Tuning a helical minibinder against a phage head-closure protein

This site poses a problem of mixed chemistry: a binder must cover hydrophobic side chains on the target's strands while accommodating the acidic and polar groups around them, which are costly to strip of water. The target is the head-closure protein of an unclassified Zobellviridae phage.

Target sequence: MLAFVSAYTEDNSFQTNNTLHNVLLGTMQTSLAHTSVEIGGVLGVYDGAIEASILVSSDEPKYYDDIKSRVLHAGIIYQQECVLFIDDDGKATLVFMDKDTPSVHGMADVKFNRPTCDHTDLGNGMFLVCDFS

Starting binder, 90 residues: GLEKDLERLRELLREMEEALKEGPEARKRASRIFFKLGVRFVVFHLEFSEYVRRLLEKLAEAGGVSEEAVEALQELIEPVRKEVERRRRQ

Predicted structure:
């Protein structure tokens, strides 16, 4: 499982957003420190704007519900529009914090040139995209 | 960590080798299994990211598992195995 959540909002200064990002990262690391769950920072591009995001990852199914719960809770606390989950088969689910907005499903892929659509910069010239159409 | 990831890379190698024998749909499915593990390696094991890039490129070029992708996976496994052994000696 891969799970993505940001602490950035457009209403905040860069300094405030970066502080919130580091708080979210530290909170996730501390809460899951007793597990093999991996947590790190990545750069997302949403609607042409760069935002820092947290990647929470495990391939041990016993952690999947805890990861989902924590990522959903963070999405609400940090006033995000949505959070992203990618399962072990590369199936993507975009879950909206608005309870009346249904989840959107698609497929994840990796591109080797920066796409013009929303994506995550993975580093080393690789970009994560999701196709929800 | 890395030792469990090595075990998963070896399991994936067996799955890719079987998929080569079975046909195009099996080859596409096996390449999807590596996707998640490849993203993990790029983000969390940066020292192996060039090997992961080569493997992902071979998978994309063929539209699934190929002999070249199996070779690229073997080239990723070897340095990962060496690093696991190095950490055990410490």
């Amino acid at each position: 499982m891969l799970a993505f959540v940001s602490a950035y909002t457009e209403d905040n200064s860069f300094q405030t957003n970066n502080t919130l990002h580091n708080v979210l990262l530290g909170t996730m690391q501390t809460s899951l420190a007793h597990t093999s769950v991996e947590i790190g920072g990545v750069l997302g591009v949403y609607d042409g704007a760069i935002e820092a995001s947290i990647l929470v990852s495990s391939d041990e199914p016993k952690y999947y519900d805890d990861i989902k719960s924590r990522v959903l809770h963070a999405g609400i606390i940090y006033q995000q529009e949505c959070v992203l989950f990618i399962d072990d088969d590369g199936k993507a689910t975009l879950v909206f914090m608005d309870k009346d907005t249904p989840s959107v499903h698609g497929m994840a892929d990796v591109k080797f040139n920066r796409p013009t659509c929303d994506h995550t910069d993975l580093g080393n010239g690789m970009f994560l995209v999701c196709d929800f159409s | 960590g890395l030792e469990k990831d090595l075990e998963r890379l070896r399991e994936l190698l067996r799955e890719m080798e079987e998929a080569l024998k079975e046909g195009p749909e099996a080859r596409k499915r096996a390449s999807r299994i590596f996707f998640k593990l490849g993203v993990r390696f790029v983000v969390f094991h940066l020292e192996f990211s060039e090997y992961v890039r080569r493997l992902l490129e071979k998978l994309a070029e063929a539209g699934g598992v190929s002999e070249e992708a199996v070779e690229a996976l073997q080239e990723l496994i070897e340095p990962v195995r060496k690093e696991v052994e190095r950490r055990r000696r410490q």

All structures and outcomes here are computed, and none is measured by experiment. Each variant adds binder mutations to the current lead, the best design so far.

Binder Glu50 hydrogen-bonds to target Asn124, and Leu56, also on helix 3, rests against target Phe112. What follows from changing glutamate 50 to aspartate and leucine 56 to arginine?

Prediction: The variant ranks worse, with no reliable binding pose. A shorter reach to Asn124 or a charge beside Phe112 could be responsible.

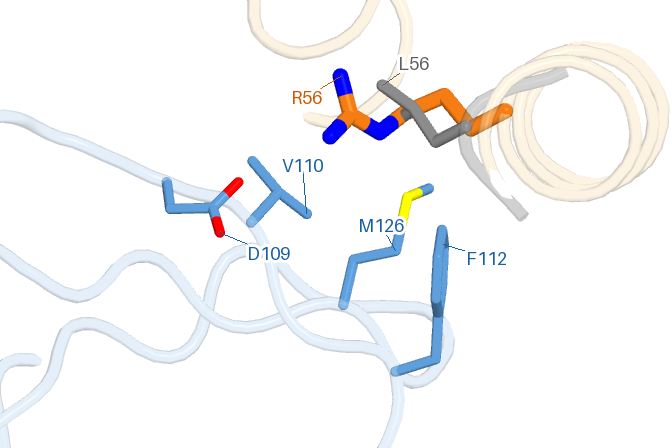
Leucine 56 to arginine, with the old side chain gray, the new one orange, and target Asp109, Val110, Phe112 and Met126 blue. Throughout, dashed lines are the polar contacts of just the one model drawn; the text goes by what most predictions agree on, which may be fewer bonds.

On helix 1, Arg8 forms a salt bridge with target Asp59, while Phe44 on helix 2 covers target Glu38, Ile39, Gly40, Leu55 and Ser57. How do arginine 8 to aspartate and phenylalanine 44 to tyrosine fare together?

Prediction: The calculation strongly disfavors the pair and cannot place the binder confidently. Repulsion from Asp59 and burial of a hydroxyl are both plausible causes.

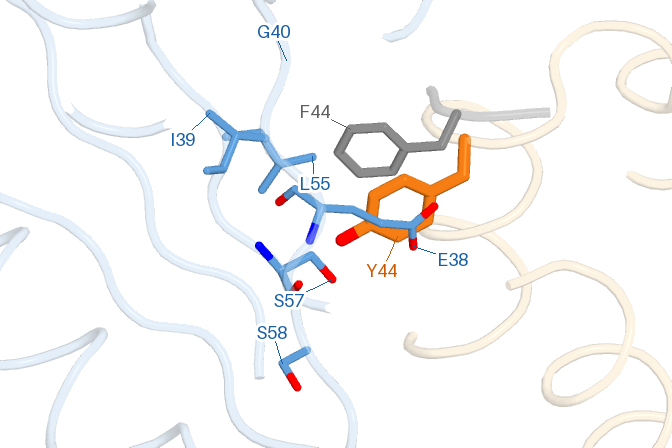
Phenylalanine 44 to tyrosine, laid onto the earlier design's pose, with target Glu38, Ile39, Gly40, Leu55, Ser57 and Ser58.

What if the only mutation is phenylalanine 44 to arginine, over that same patch of target strands?

Prediction: Predicted affinity decreases sharply, and no dependable pose emerges. Although target Glu38 is nearby, the patch probably suits a nonpolar ring much better than a charge.

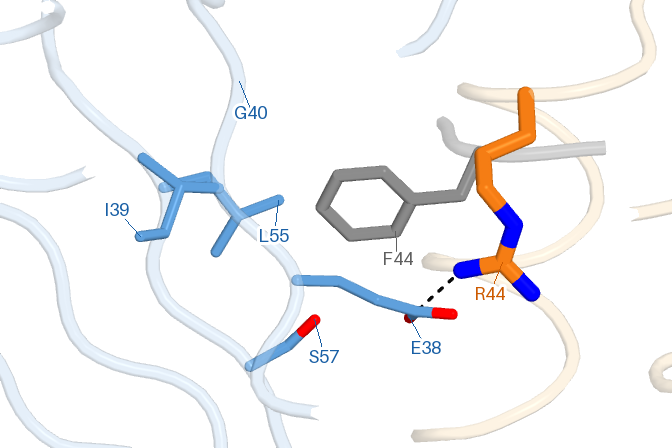
Phenylalanine 44 to arginine, with target Glu38, Ile39, Gly40, Leu55 and Ser57.

Arg53 on helix 3 lies against target Phe112 and Met126 and hydrogen-bonds to the target backbone at Asn124 and Gly125. What does arginine 53 to tryptophan do?

Prediction: It ranks far worse, leaving the pose uncertain. A rigid indole presumably cannot match the way a slender, flexible chain both packs and reaches the backbone.

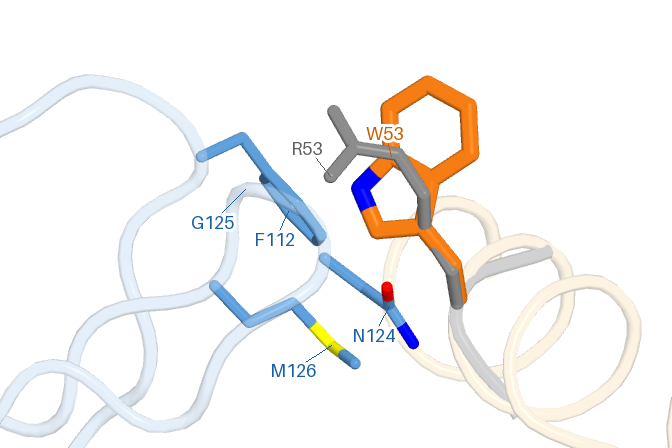
Arginine 53 to tryptophan, with target Phe112, Asn124, Gly125 and Met126.

Binder Val42 on helix 2 touches target Leu122 and Met126, and binder Glu50 bonds to target Asn124. How does valine 42 to tryptophan with glutamate 50 to asparagine compare?

Prediction: The combination is predicted to be deleterious. Trp42 reaches target Phe112 and bonds to the Gly123 backbone, but Asn50 has no stable partner and binder Arg53 loses its bond to Asn124. The large ring may disturb its neighbors, though neither mutation is tested alone.

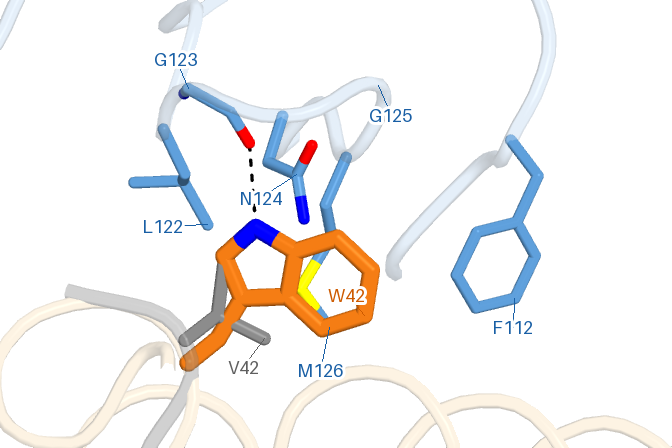
Valine 42 to tryptophan, with target Phe112, Leu122, Gly123, Asn124, Gly125 and Met126.

His45, in the binder loop after helix 2, only grazes target Glu38. What is the effect of histidine 45 to tyrosine?

Prediction: The variant ranks far worse and yields no trustworthy pose. The faint original contact does not explain so large an effect.

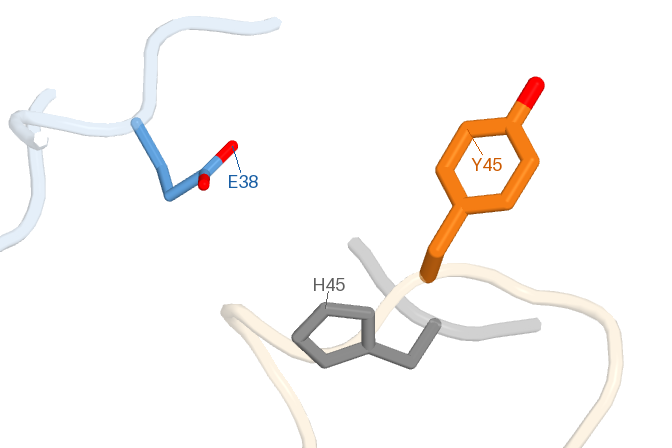
Histidine 45 to tyrosine, with target Glu38.

Lys36 on helix 2 leans on target Leu2 and Asp88 and forms salt bridges with Asp59 and Asp88. How does lysine 36 to tyrosine rank?

Prediction: It ranks about the same. The ring contacts target Met1, Leu2 and Asp59 and bonds to the backbone of Ser58 and Asp59, perhaps offsetting the lost salt bridges.

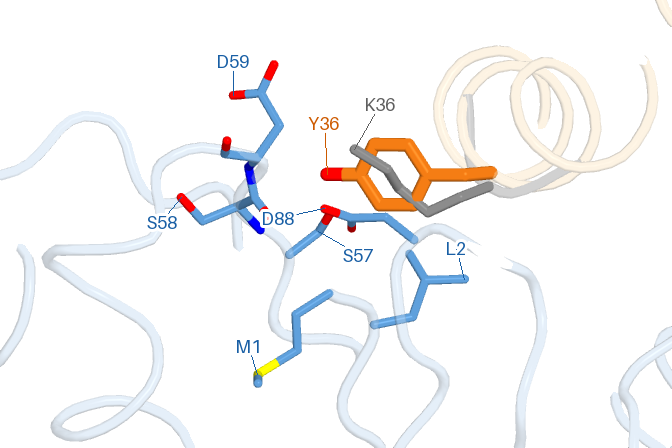
Lysine 36 to tyrosine, with target Met1, Leu2, Ser57, Ser58, Asp59 and Asp88.

Binder Phe44 spans the target strands around Ile39 and Leu55. What happens with phenylalanine 44 to serine?

Prediction: Predicted affinity decreases. Serine merely brushes target Glu38, so the likely cost is the packing that the ring supplies.

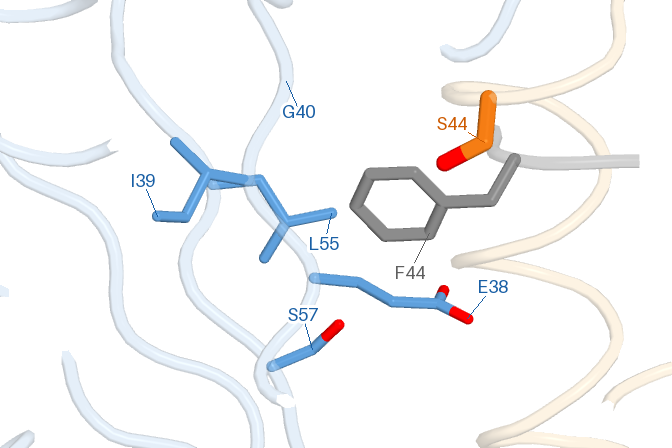
Phenylalanine 44 to serine, with target Glu38, Ile39, Gly40, Leu55 and Ser57.

Ser49 on helix 3 holds target Asn124 through backbone and side-chain hydrogen bonds. What comes of serine 49 to glycine?

Prediction: The mutation is predicted to be neutral. Gly49 hardly meets target Asn124 or Met126, and binder Glu50 also loses its bond to Asn124, suggesting that these bonds add little net stability.

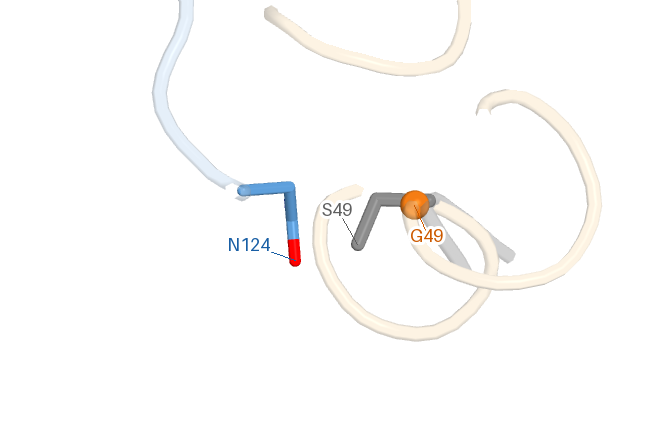
Serine 49 to glycine, with target Asn124.

Ile33 on helix 2 makes marginal contact with target Asp88. How does the calculation treat isoleucine 33 to arginine?

Prediction: It is favored, and this variant replaces the start as the current lead. Arg33 only skims target Asp88 and Asp89, but its positive charge probably complements that acidic loop. Elsewhere, binder Phe35 gains contact with target Ile86.

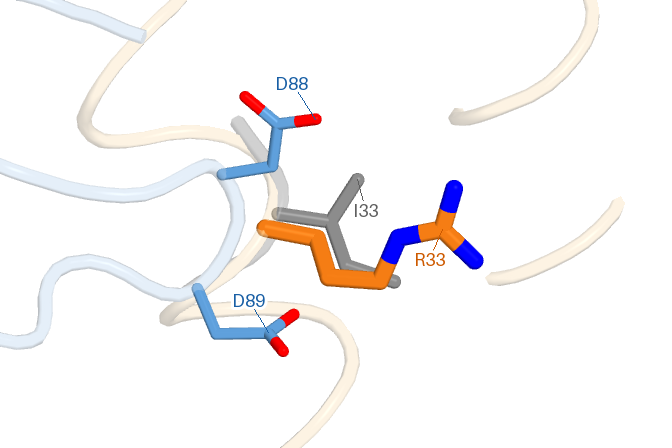
Isoleucine 33 to arginine, with target Asp88 and Asp89.

In the current lead, Lys36 touches target Met1, Leu2 and Asp88 and pairs with the charges of Asp59 and Asp88. What does lysine 36 to valine bring?

Prediction: Predicted affinity increases, and Val36 is carried forward. It keeps contact with Leu2 and Asp88 without the salt bridges. A compact nonpolar group may fit here at less cost than a lysine that must shed water and mobility.

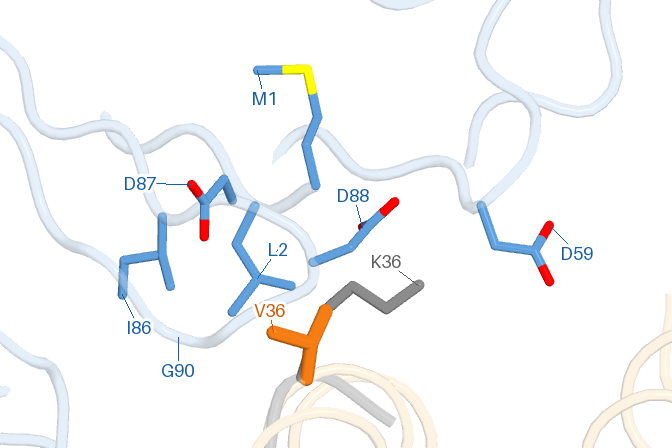
Lysine 36 to valine, with target Met1, Leu2, Asp59, Ile86, Asp87, Asp88 and Gly90.

Binder Phe44 now sits on target Glu38, Ile39 and Leu55, and Glu57 on helix 3 touches target Phe112. What results from phenylalanine 44 to tyrosine with glutamate 57 to aspartate?

Prediction: The pair ranks far worse. Tyr44 hydrogen-bonds to the backbone of Glu38 and Leu55, and Asp57 still touches Phe112. The new bonds may not repay burying a hydroxyl, although the shorter acid could share the blame.

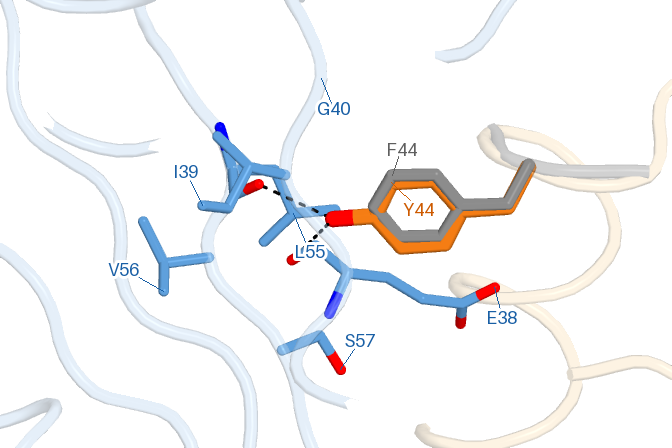
Phenylalanine 44 to tyrosine, with target Glu38, Ile39, Gly40, Leu55, Val56 and Ser57.

Binder Val36 nestles against target Leu2 and Asp88. Where does valine 36 to isoleucine rank?

Prediction: It ranks worse, even though isoleucine also reaches target Ile86 and Gly90. The contacts give no clear reason, and size alone is a doubtful explanation because tyrosine can stand in for lysine here.

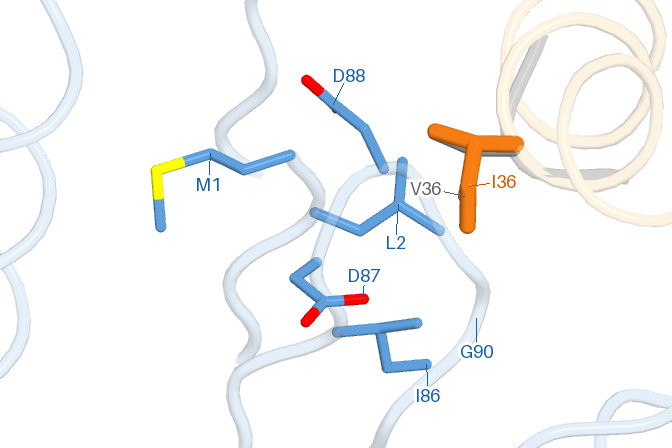
Valine 36 to isoleucine, with target Met1, Leu2, Ile86, Asp87, Asp88 and Gly90.

Neither Leu37 on helix 2 nor Leu46 in the following loop contacts the target consistently. What do leucine 37 to phenylalanine and leucine 46 to proline do together?

Prediction: The calculation strongly favors them, and both join the current lead. Phe37 just grazes target Asp59, and Pro46 has no lasting target contact. Among other shifts, binder Val39 gains target Leu128 and binder Arg32 bonds to the backbone of target Asp89. Proline may stiffen the loop, or phenylalanine may reseat the helix, but their contributions cannot be separated.

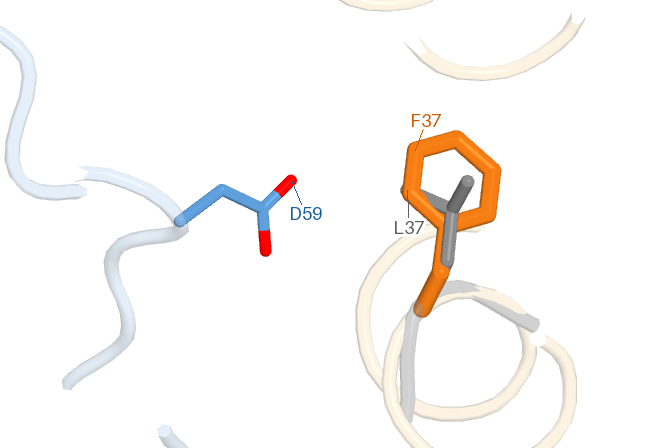
Leucine 37 to phenylalanine, with target Asp59.

Binder Arg33 lies at the fringe of target Asp88 and Asp89. How does arginine 33 to asparagine fare?

Prediction: Predicted affinity is essentially unchanged, and Arg33 stays. Asn33 lightly touches Asp88. The earlier gain may therefore owe as much to replacing isoleucine with a polar residue as to adding charge.

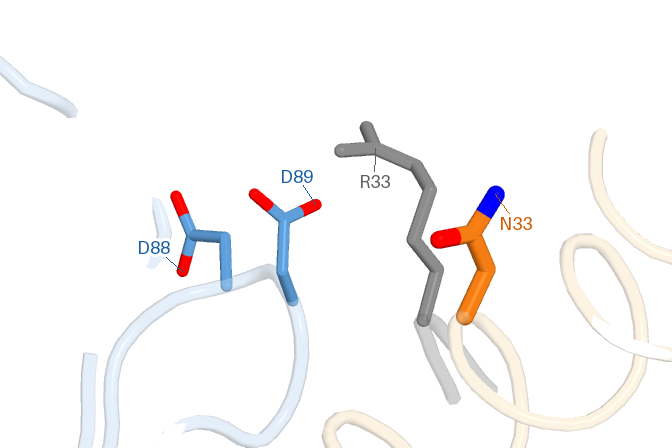
Arginine 33 to asparagine, with target Asp88 and Asp89.

His45 in the binder loop still makes glancing contact with target Glu38. What follows from histidine 45 to asparagine?

Prediction: This mutation is predicted to be neutral and is not kept. Asn45 has no persistent target partner, so the contact seems dispensable. Tyrosine's penalty may instead reflect bulk, though it arises in an earlier lead.

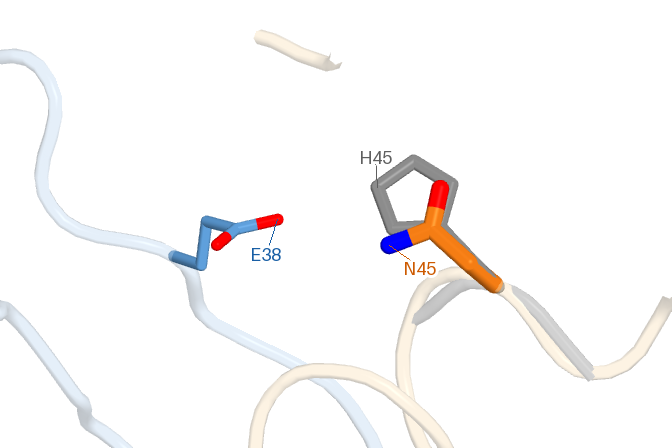
Histidine 45 to asparagine, with target Glu38.

Binder Arg53 contacts target Phe112, Met126 and the Asn124 backbone, while binder Leu56 meets target Val110 and Phe112. How do arginine 53 to lysine and leucine 56 to phenylalanine compare?

Prediction: The variant ranks level with the current lead, which stands. Lys53 preserves those contacts, and Phe56 adds target Met126. Each replacement appears to retain the chemistry its position needs.

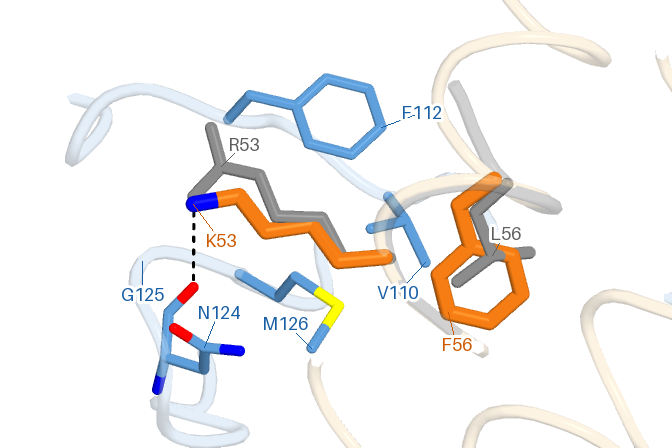
Arginine 53 to lysine and leucine 56 to phenylalanine, with target Val110, Phe112, Asn124, Gly125 and Met126.

Val43 on helix 2 fits against the target's Val42 and Leu55. What is the effect of valine 43 to tyrosine?

Prediction: It is disfavored by the calculation. Tyr43 adds contact with target Gly40 and a backbone bond to Gly41, but binder Val39 loses target Leu128 and binder Leu56 loses target Val110. The larger side chain may lever the binder away from its other contacts.

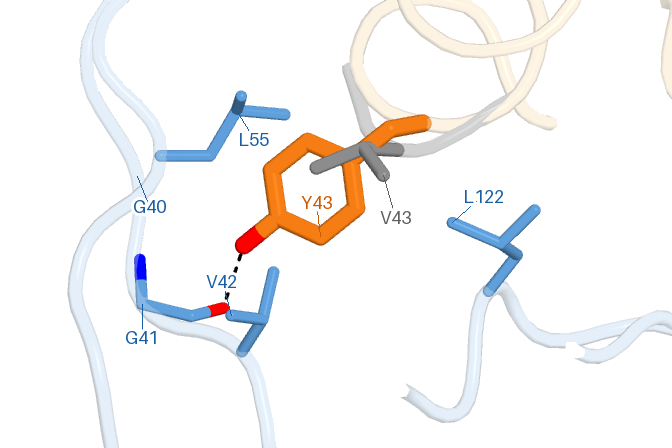
Valine 43 to tyrosine, with target Gly40, Gly41, Val42, Leu55 and Leu122.

The best design overall carries isoleucine 33 to arginine, lysine 36 to valine, leucine 37 to phenylalanine and leucine 46 to proline. It ranks far better than the start, and its interface is predicted with confidence.

Final sequence: GLEKDLERLRELLREMEEALKEGPEARKRASRRFFVFGVRFVVFHPEFSEYVRRLLEKLAEAGGVSEEAVEALQELIEPVRKEVERRRRQ

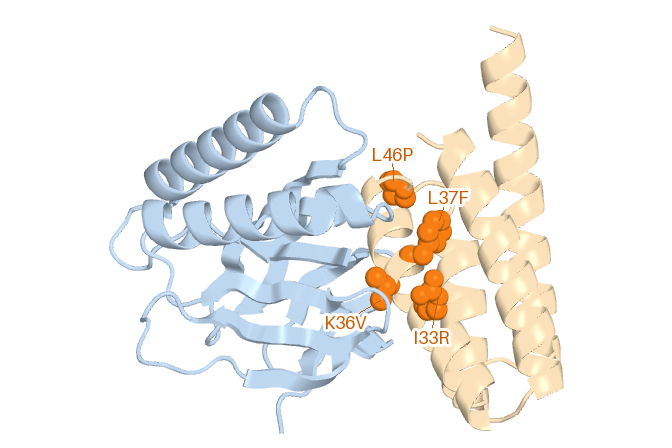
The final complex, with the target pale blue, the binder pale orange, and side chains that differ from the start as orange spheres.

The predictions favor a binder whose helix 2 lays a nonpolar face across the target's strands, using Phe35, Val36, Val39, Val43 and Phe44. Of the residues tried, valine is preferred at 36 and 43, and phenylalanine at 44. Along the acidic rim, binder Arg40 pairs with target Glu38 and Asp59, and position 33 suits a polar side chain. Helix 3 does best with a long, flexible cation at 53 and a hydrophobic residue at 56, both against target Phe112. Binder Phe37 and Pro46 are favored as a pair despite little direct contact.

The calculations argue against bulky rings at binder positions 43, 45 and 53, isoleucine at 36, and small or charged residues at 44. Tyrosine at 44, tryptophan at 42 and arginine at 56 are also suspect, though each appears only alongside another mutation. Added hydrogen bonds do not reliably raise predicted affinity here, and the results favor preserving the nonpolar fit first.